Interviewer: How does a binder cover greasy side chains when charged groups and exposed backbone lie right beside them? That is the problem at this site on the Pre-ComX modifying enzyme from Clostridium perfringens.

The target sequence is: MYLKDFFNKDIQKILCWNIIIIYKNKQIFNGNINKKNIHTFFMKKEIQSLDIANTVLKIYLKEDDNNEKK

The starting minibinder, of 80 residues, is: SKAEKARLMRELIALLYKLQRRAARIVYPGLMKGAKTDAEQNEVIENMSQGKKKRILAFVLRHFLEEMREVREILRRLAA

Predicted complex (target, then binder):
């Protein structure tokens, strides 16, 4: 499932989750999804995994070949 | 499948709302006392401070272990 498909309005409302998003082993987002925008580039990525730890939702995004431009 | 992931999303959302309401009625009974419907209870929680919302989530994680196993399983299946 794509990241954009996970973030519907109900998910955004439920607990105002602190969200960490990781792409290529780097944290590319940290904060509240109601106060910060996620860059469109990452919203089009597929979710690799979802994890809840210490009241934080961690989202790992899949790498894809579309990012490999020579 | 897309249909299965849509079903899993609905189940996740419903379960998280339910757990949030249960925890809030225990942790903040005075604030929840006047809210009689599920929708009213959700509204009271939505208007709470971030600190109160975090305490509600911490209570869910400590006290609803079986339900949180289901939450984590749904999350795993959504990412599969």
């Amino acid at each position: 499932m794509y990241l954009k498909d996970f973030f519907n309005k109900d998910i955004q409302k439920i607990l105002c989750w602190n969200i960490i998003i990781i792409y290529k082993n780097k944290q590319i987002f940290n904060g509240n999804i109601n106060k910060k925008n996620i860059h469109t580039f990452f919203m089009k990525k597929e979710i690799q995994s979802l994890d809840i730890a210490n009241t934080v939702l961690k989202i790992y995004l899949k790498e894809d070949d579309n990012n490999e431009k020579k | 499948s897309k249909a299965e992931k849509a079903r899993l999303m609905r189940e996740l959302i419903a379960l998280l709302y339910k757990l949030q309401r249960r925890a809030a009625r225990i942790v903040y009974p005075g604030l929840m006392k006047g809210a009689k419907t599920d929708a009213e209870q959700n509204e009271v929680i939505e208007n709470m401070s971030q600190g109160k919302k975090k305490r509600i989530l911490a209570f869910v994680l400590r006290h609803f272990l079986e339900e949180m196993r289901e939450v984590r399983e749904i999350l795993r299946r959504l990412a599969a």

Designer: Every structure and binding outcome here is a prediction from modeled complexes, not a measurement. The binder's first helix lays Met9, Ile13, Leu16 and Tyr17 across a mostly helical target patch that includes Phe6, Asp10, Ile11 and Ile14. Its fourth helix meets the target's loop residues Cys16, Trp17 and Thr55, and its fifth reaches the target strand bearing Leu50 and Ile52. Each candidate is made from the baseline, the best design so far, and compared with it.

Interviewer: Can Ile13Gln be regarded as beneficial for engaging the target?

Designer: No, it is predicted to be detrimental. This first-helix isoleucine rests against target Asp10, Ile11 and Ile14. Glutamine trades that for a hydrogen bond to target Asn8, and binder Tyr17 lets go of Asp10. The new bond probably cannot repay the lost nonpolar contact.

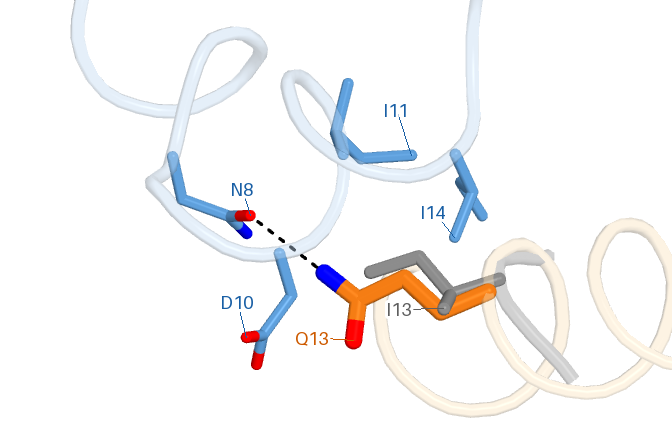
Ile13Gln, with the old side chain in gray, the new one in orange, and target Asn8, Asp10, Ile11 and Ile14 in blue. Each close-up shows one of several predicted models, with close polar atoms joined by dashes; the description keeps to bonds found in a majority of the models.

Interviewer: Assess whether Ile13Lys damages binding.

Designer: It does; predicted binding suffers. Lysine forms a salt bridge with target Asp10 and still touches Ile14, but leaves Ile11. Binder Tyr17 again loses Asp10, while binder Arg72 gains a hydrogen bond to the backbone of target Ile52. Both replacements give up Ile11, suggesting that covering it matters.

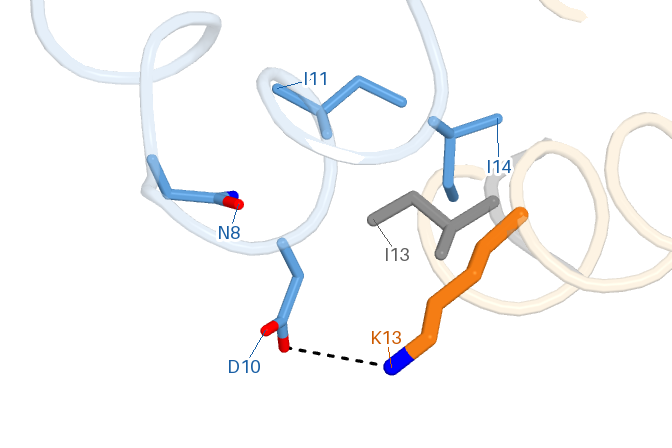
Ile13Lys beside target Asn8, Asp10, Ile11 and Ile14.

Interviewer: Is binding lost with Leu57Gln?

Designer: No, it's predicted to be preserved. In the fourth helix, glutamine keeps leucine's contact with target Trp17, adds Cys16, and hydrogen-bonds to Trp17 and the Ile14 backbone. Binder Arg62 also reaches target Thr55. Possibly offsetting this, binder Lys54 nears the like charge of target Lys35, and binder Tyr17 loses Asp10. The baseline stays.

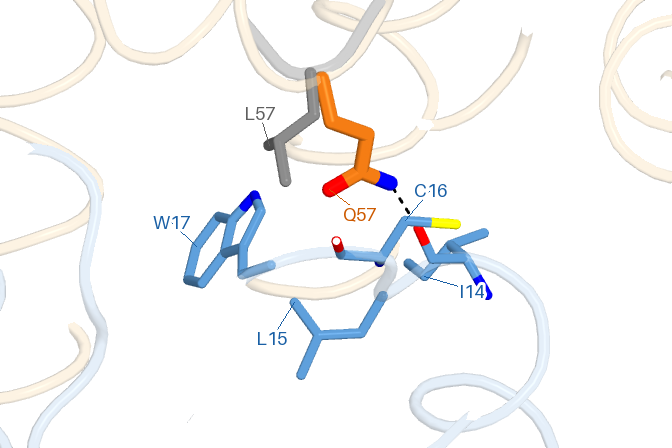
Leu57Gln near target Ile14, Cys16 and Trp17, with the old binder laid onto the new pose.

Interviewer: Can Leu61Val+Leu78Ala+Ala79Trp be considered beneficial?

Designer: No, it is strongly detrimental in the model. Position 61 moves from target Thr55 to Asn54. In the fifth helix, Trp79 spreads from target Ser49 across Ile47 to Leu50, but Ala78 gives up target Met1. Binder Met9 and Leu75 also lose target Ile11 and Phe6, respectively. Hydrophobic packing appears to loosen, though no single mutation can be blamed.

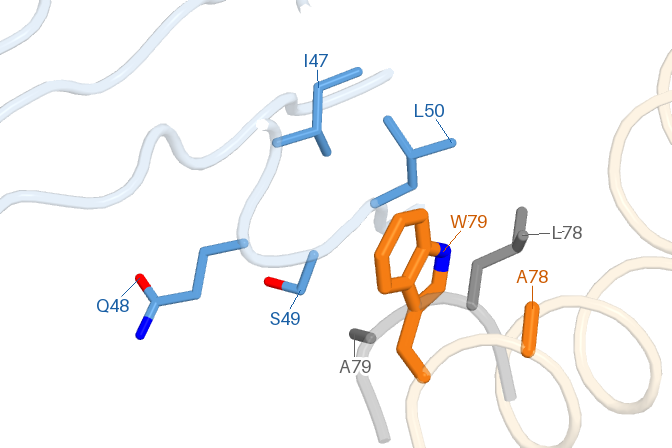
Ala79Trp+Leu78Ala near target Ile47, Gln48, Ser49 and Leu50, with the old binder laid onto the new pose.

Interviewer: Does Ile13Leu+Gln20Arg+Ala58Ile damage binding?

Designer: It doesn't; computed binding is stable, and the mutations are not kept. Leu13 holds target Asp10 and Ile11, though not Ile14. Arg20 only grazes the target, as glutamine does, and position 58 makes no lasting contact either way. This fits a preference for a nonpolar side chain over Ile11.

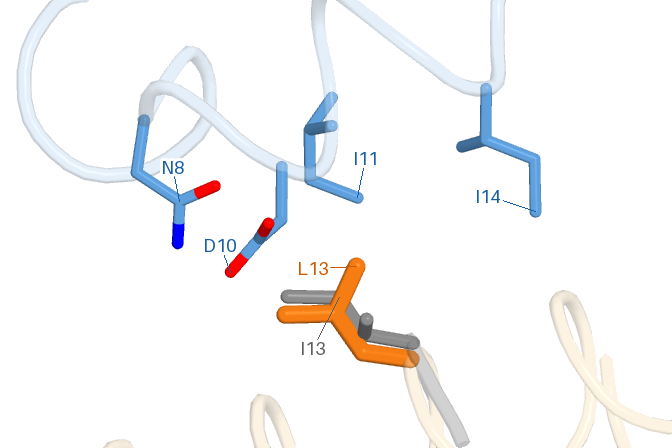
Ile13Leu beside target Asn8, Asp10, Ile11 and Ile14.

Interviewer: Is binding lost with Tyr17Lys+Leu57Trp+Ala79Asn?

Designer: Yes, predicted binding declines. Lys17 drops target Asp10, Trp57 touches target Ile14 as well as Trp17, and Asn79 hydrogen-bonds to the backbone of target Gln48. Binder Met68 and Arg72 pick up target Ile52, but binder Met9 loses Met1 and binder Ile13 loses Ile14. Those first-helix losses may outweigh the gains.

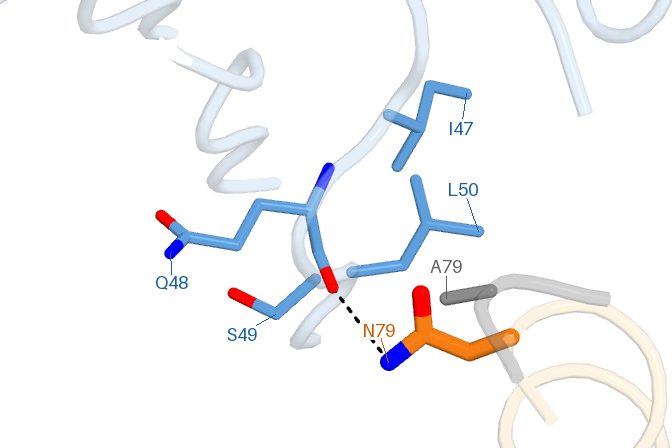
Ala79Asn beside target Ile47, Gln48, Ser49 and Leu50.

Interviewer: Can Tyr17Lys alone be regarded as beneficial?

Designer: No, it is predicted to be inconsequential, so tyrosine stays. Lysine keeps the contact with target Ile14 but loses tyrosine's hydrogen bond and packing with Asp10. That bond therefore looks dispensable, and the previous decline probably involves the other mutations.

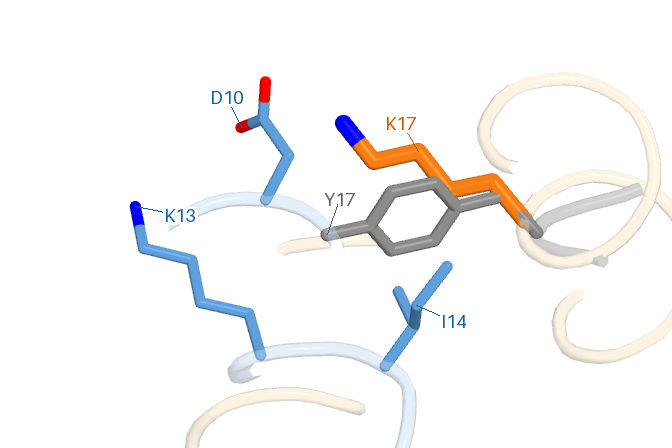
Tyr17Lys beside target Asp10, Lys13 and Ile14.

Interviewer: Assess whether Val71Ala damages binding.

Designer: It does; modeled binding suffers. This fifth-helix valine only brushes target Ile52, and alanine makes no lasting contact. So small a change hardly explains the result, although valine might support the binder's own packing.

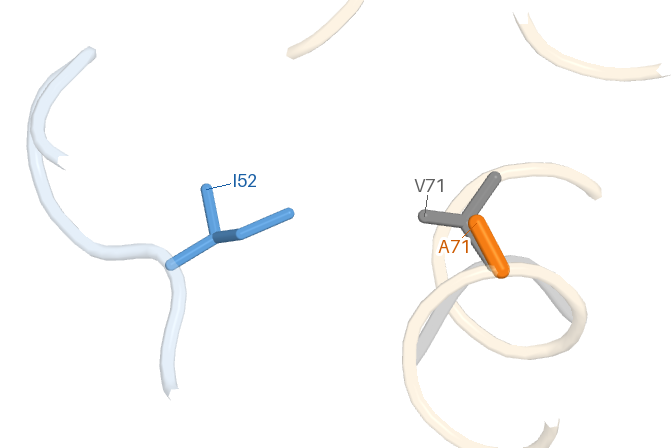
Val71Ala beside target Ile52.

Interviewer: Is binding lost with Lys53Leu?

Designer: No, it's expected to be preserved, and the baseline stands. Either side chain lies against target Cys16 from the fourth helix, so the charge seems unnecessary there. Binder Tyr17 loses target Asp10 without evident cost.

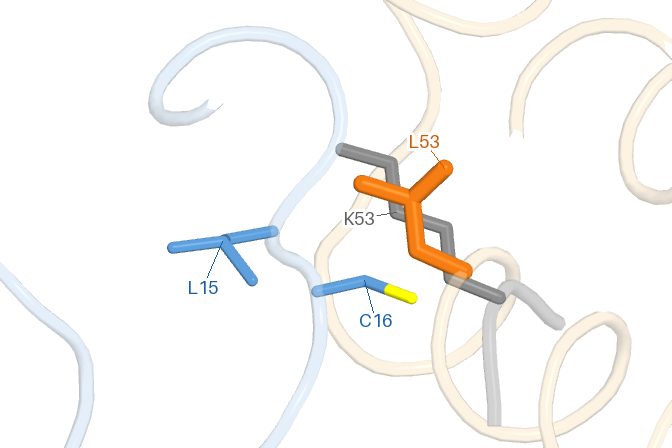
Lys53Leu beside target Leu15 and Cys16.

Interviewer: Is Met9Gly+Leu16Tyr+Ala79Lys beneficial for engagement?

Designer: No, it is predicted to be severely detrimental, and the binder cannot be placed reliably. In the baseline, Met9 nestles among target Met1, Phe6 and Ile11, Leu16 meets target Ile14, and Ala79 meets target Ser49. Glycine removes a hydrophobic side chain and tends to weaken helices, but the bulkier tyrosine or the lysine could also contribute.

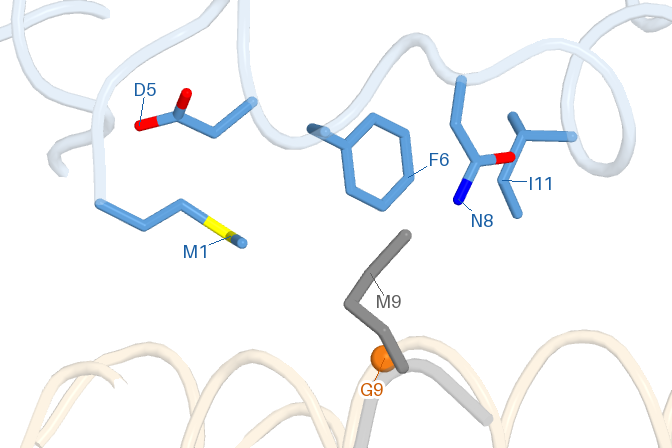
Met9Gly near target Met1, Phe6 and Ile11, with the variant laid onto the earlier design's pose.

Interviewer: Does Leu12Ala damage binding?

Designer: It does; predicted binding suffers greatly, and no trustworthy arrangement of the complex emerges. Leu12 only skims target Phe6 and Ile11, so direct contact doesn't account for this. It may brace the first helix or seal the edge of the hydrophobic patch.

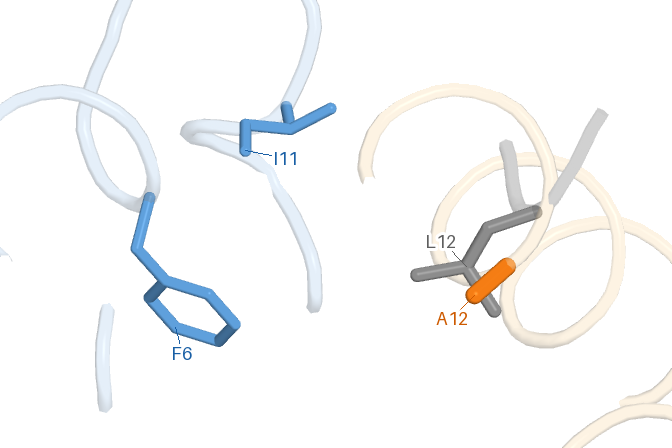
Leu12Ala beside target Phe6 and Ile11.

Interviewer: Is binding lost with Arg72Glu+Leu75Lys+Leu78Ala?

Designer: Yes, computed binding declines sharply, leaving the binder's position uncertain. In the baseline's fifth helix, Leu75 sits against target Phe6, Leu50 and Ile52, Leu78 covers Met1, and Arg72 lightly touches Ile52. A charge in that greasy cluster is a plausible cause, but the mutations cannot be separated here.

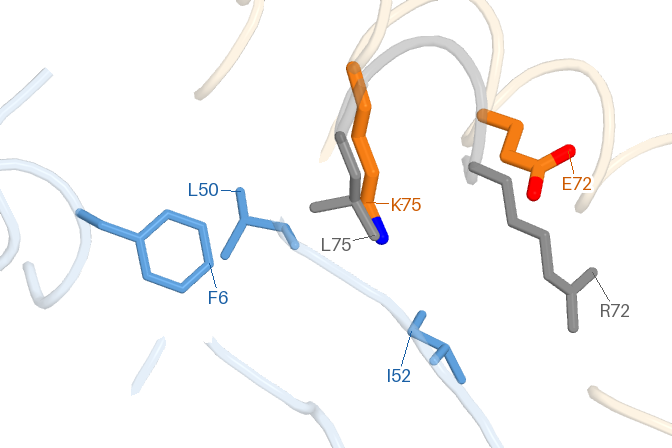
Leu75Lys+Arg72Glu near target Phe6, Leu50 and Ile52, with the variant laid onto the earlier design's pose.

Interviewer: Can Tyr17Ser+Leu57Glu+Leu78Pro be regarded as beneficial?

Designer: No, it is highly detrimental in the prediction, which yields no dependable complex. Serine shortens the side chain facing target Asp10 and Ile14, glutamate puts a charge where leucine meets target Trp17, and proline may distort the helix end facing target Met1. Any of these could contribute.

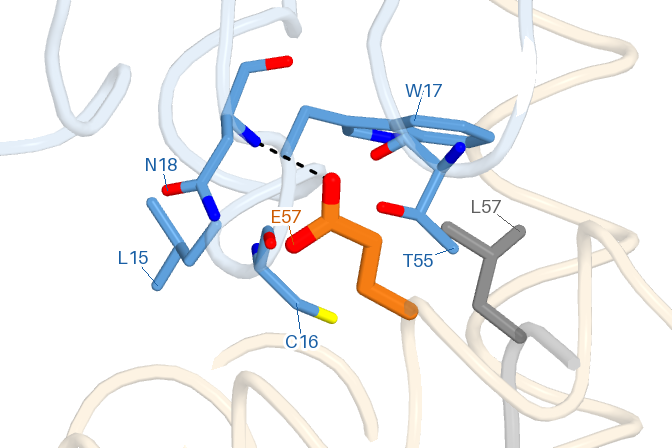
Leu57Glu near target Cys16, Trp17 and Thr55.

Interviewer: Assess whether Gln50Arg damages binding.

Designer: It doesn't; predicted binding is stable. The fourth-helix glutamine scarcely reaches target Cys16 and Asn32. Arginine lies against Asn32 and hydrogen-bonds to it, and binder Leu61 gains target Ile52. Repulsion between the arginine and target Lys35 may cancel those gains. The starting design remains the baseline.

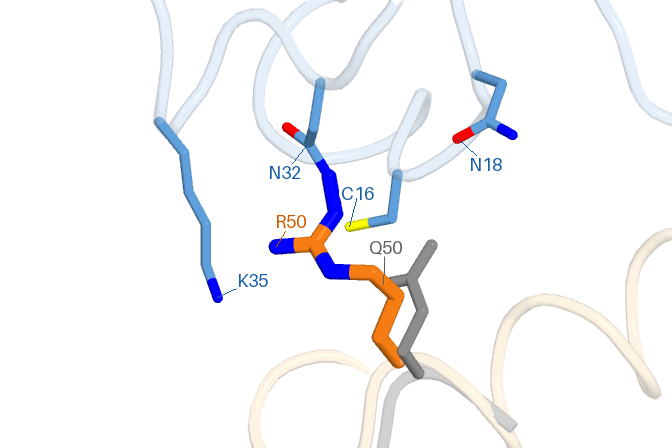
Gln50Arg near target Cys16, Asn32 and Lys35.

Interviewer: Is binding lost with Leu78His?

Designer: Yes, modeled binding declines steeply. Leucine covers target Met1, whereas the more polar histidine merely grazes Gln48 and Ser49. The binder shifts, its Leu75 losing target Phe6 and its Tyr17 losing Asp10. Leu78 apparently helps seat the fifth helix.

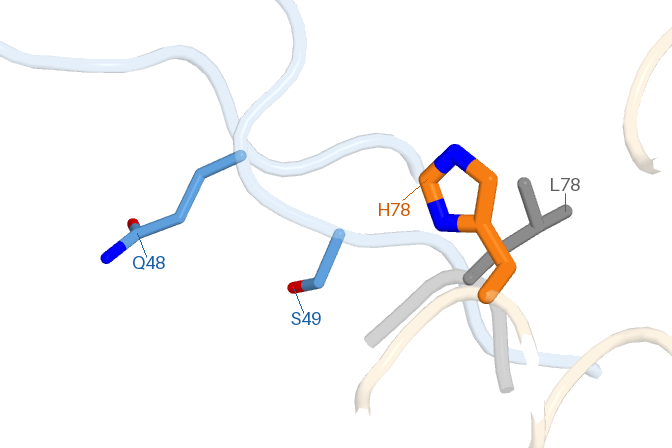
Leu78His near target Gln48 and Ser49, with the old binder laid onto the new pose.

Interviewer: Can Tyr17Arg be regarded as beneficial?

Designer: Yes, it is predicted to be beneficial, and this candidate becomes the baseline. Arginine keeps the contact with target Ile14 and replaces tyrosine's hydrogen bond to Asp10 with a salt bridge. Lysine here forms no such bridge and brings no gain, so arginine's reach and broad charged tip probably matter more than charge alone.

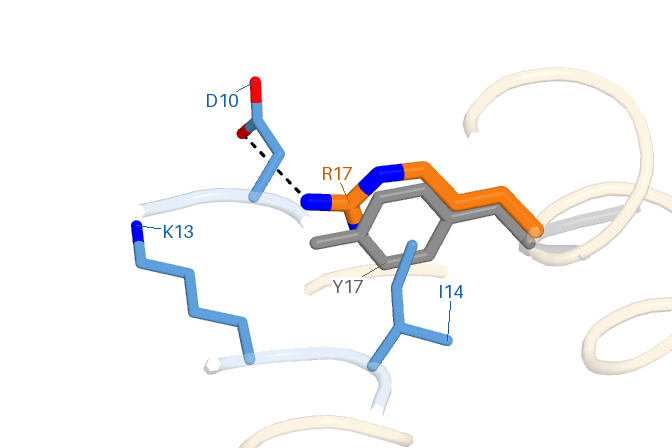
Tyr17Arg beside target Asp10, Lys13 and Ile14.

Interviewer: Does Asn42Asp+Lys53Gln+Leu61Glu damage binding?

Designer: It doesn't; predicted binding improves, and all three join Arg17 in the baseline. Where Leu61 rests on target Thr55, Glu61 lies against Ala53 and Asn54 and hydrogen-bonds to the backbone of Asn54 and Thr55. Asp42, in the third helix, makes no lasting contact, like the asparagine it replaces. Gln53 eases away from target Cys16, which binder Leu57 also leaves. Binder Lys54 gains target Thr55, and binder Arg72 bonds to the target's Ile52 backbone. A carboxylate suits exposed backbone amides, but the credit belongs to the set.

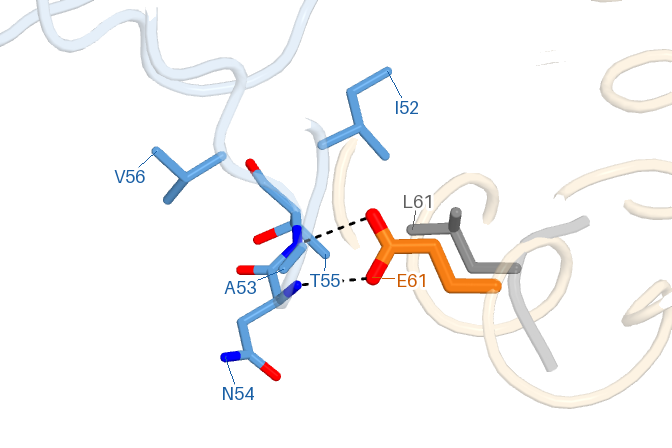
Leu61Glu near target Ile52, Ala53, Asn54 and Thr55.

Interviewer: Is binding lost with Leu75Glu?

Designer: Yes, predicted binding falls a long way. Glutamate keeps target Leu50 and hydrogen-bonds to the Ile52 backbone, but gives up leucine's packing against Phe6 and Ile52 and approaches the negative Asp51. Binder Leu16 and Leu57 gain contacts, while Leu12, Glu46 and Lys54 lose some. Lost hydrophobic cover and charge repulsion are the likely costs.

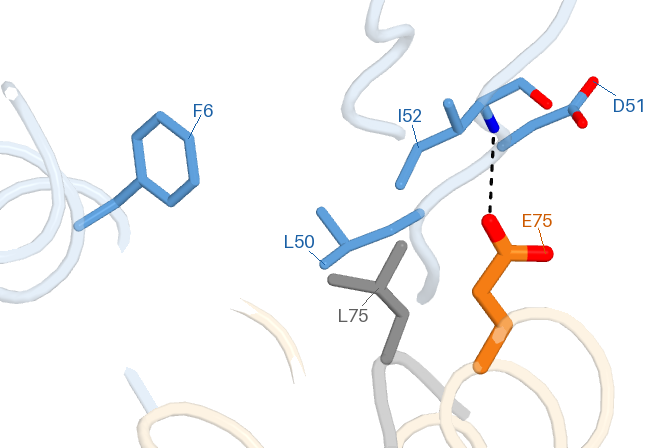
Leu75Glu beside target Phe6, Leu50, Asp51 and Ile52.

Interviewer: Which design comes out best overall?

Designer: The one carrying Tyr17Arg+Asn42Asp+Lys53Gln+Leu61Glu. It is predicted to bind far better than the start, with a confidently modeled interface.

Its sequence is: SKAEKARLMRELIALLRKLQRRAARIVYPGLMKGAKTDAEQDEVIENMSQGKQKRILAFVERHFLEEMREVREILRRLAA

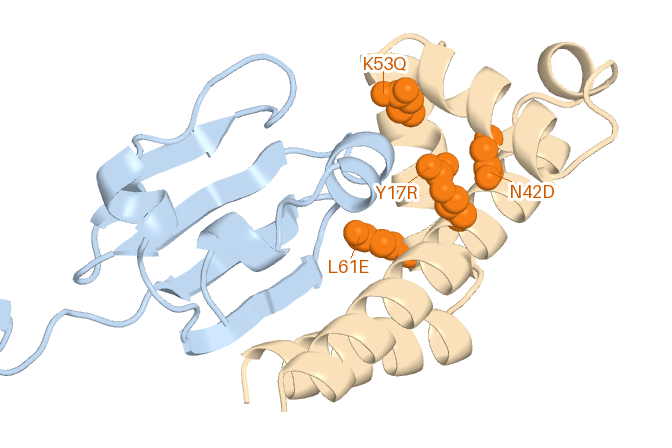
The whole final complex, with the target pale blue, the binder pale orange, and side chains that differ from the start as orange spheres.

Interviewer: So what does this target want from a binder?

Designer: The predictions favor a hydrophobic center. Binder Met9, Ile13 and Leu16 cover the target patch around Phe6, Ile11 and Ile14, and position 13 seems to need a nonpolar side chain that reaches Ile11. Leucine is favored at binder position 75, against target Phe6, Leu50 and Ile52, and at 78, against target Met1. Binder Leu12 and Val71 are worth keeping despite their light initial contacts.

Around that center, they favor polar groups with well-placed partners: arginine at binder position 17, near target Asp10 and Ile14, and glutamate at 61, facing the backbone of target Asn54 and Thr55. Both need some caution, since Arg17 retains only its Ile14 contact in the final model, and Glu61 is assessed only alongside Asp42 and Gln53. Binder positions 50, 53 and 57 tolerate some change.

They disfavor shrinking binder position 12 or 71 to alanine, and putting polar or charged side chains at 13, 75 or 78. In these models, a new hydrogen bond or salt bridge does not make up for uncovering the hydrophobic center.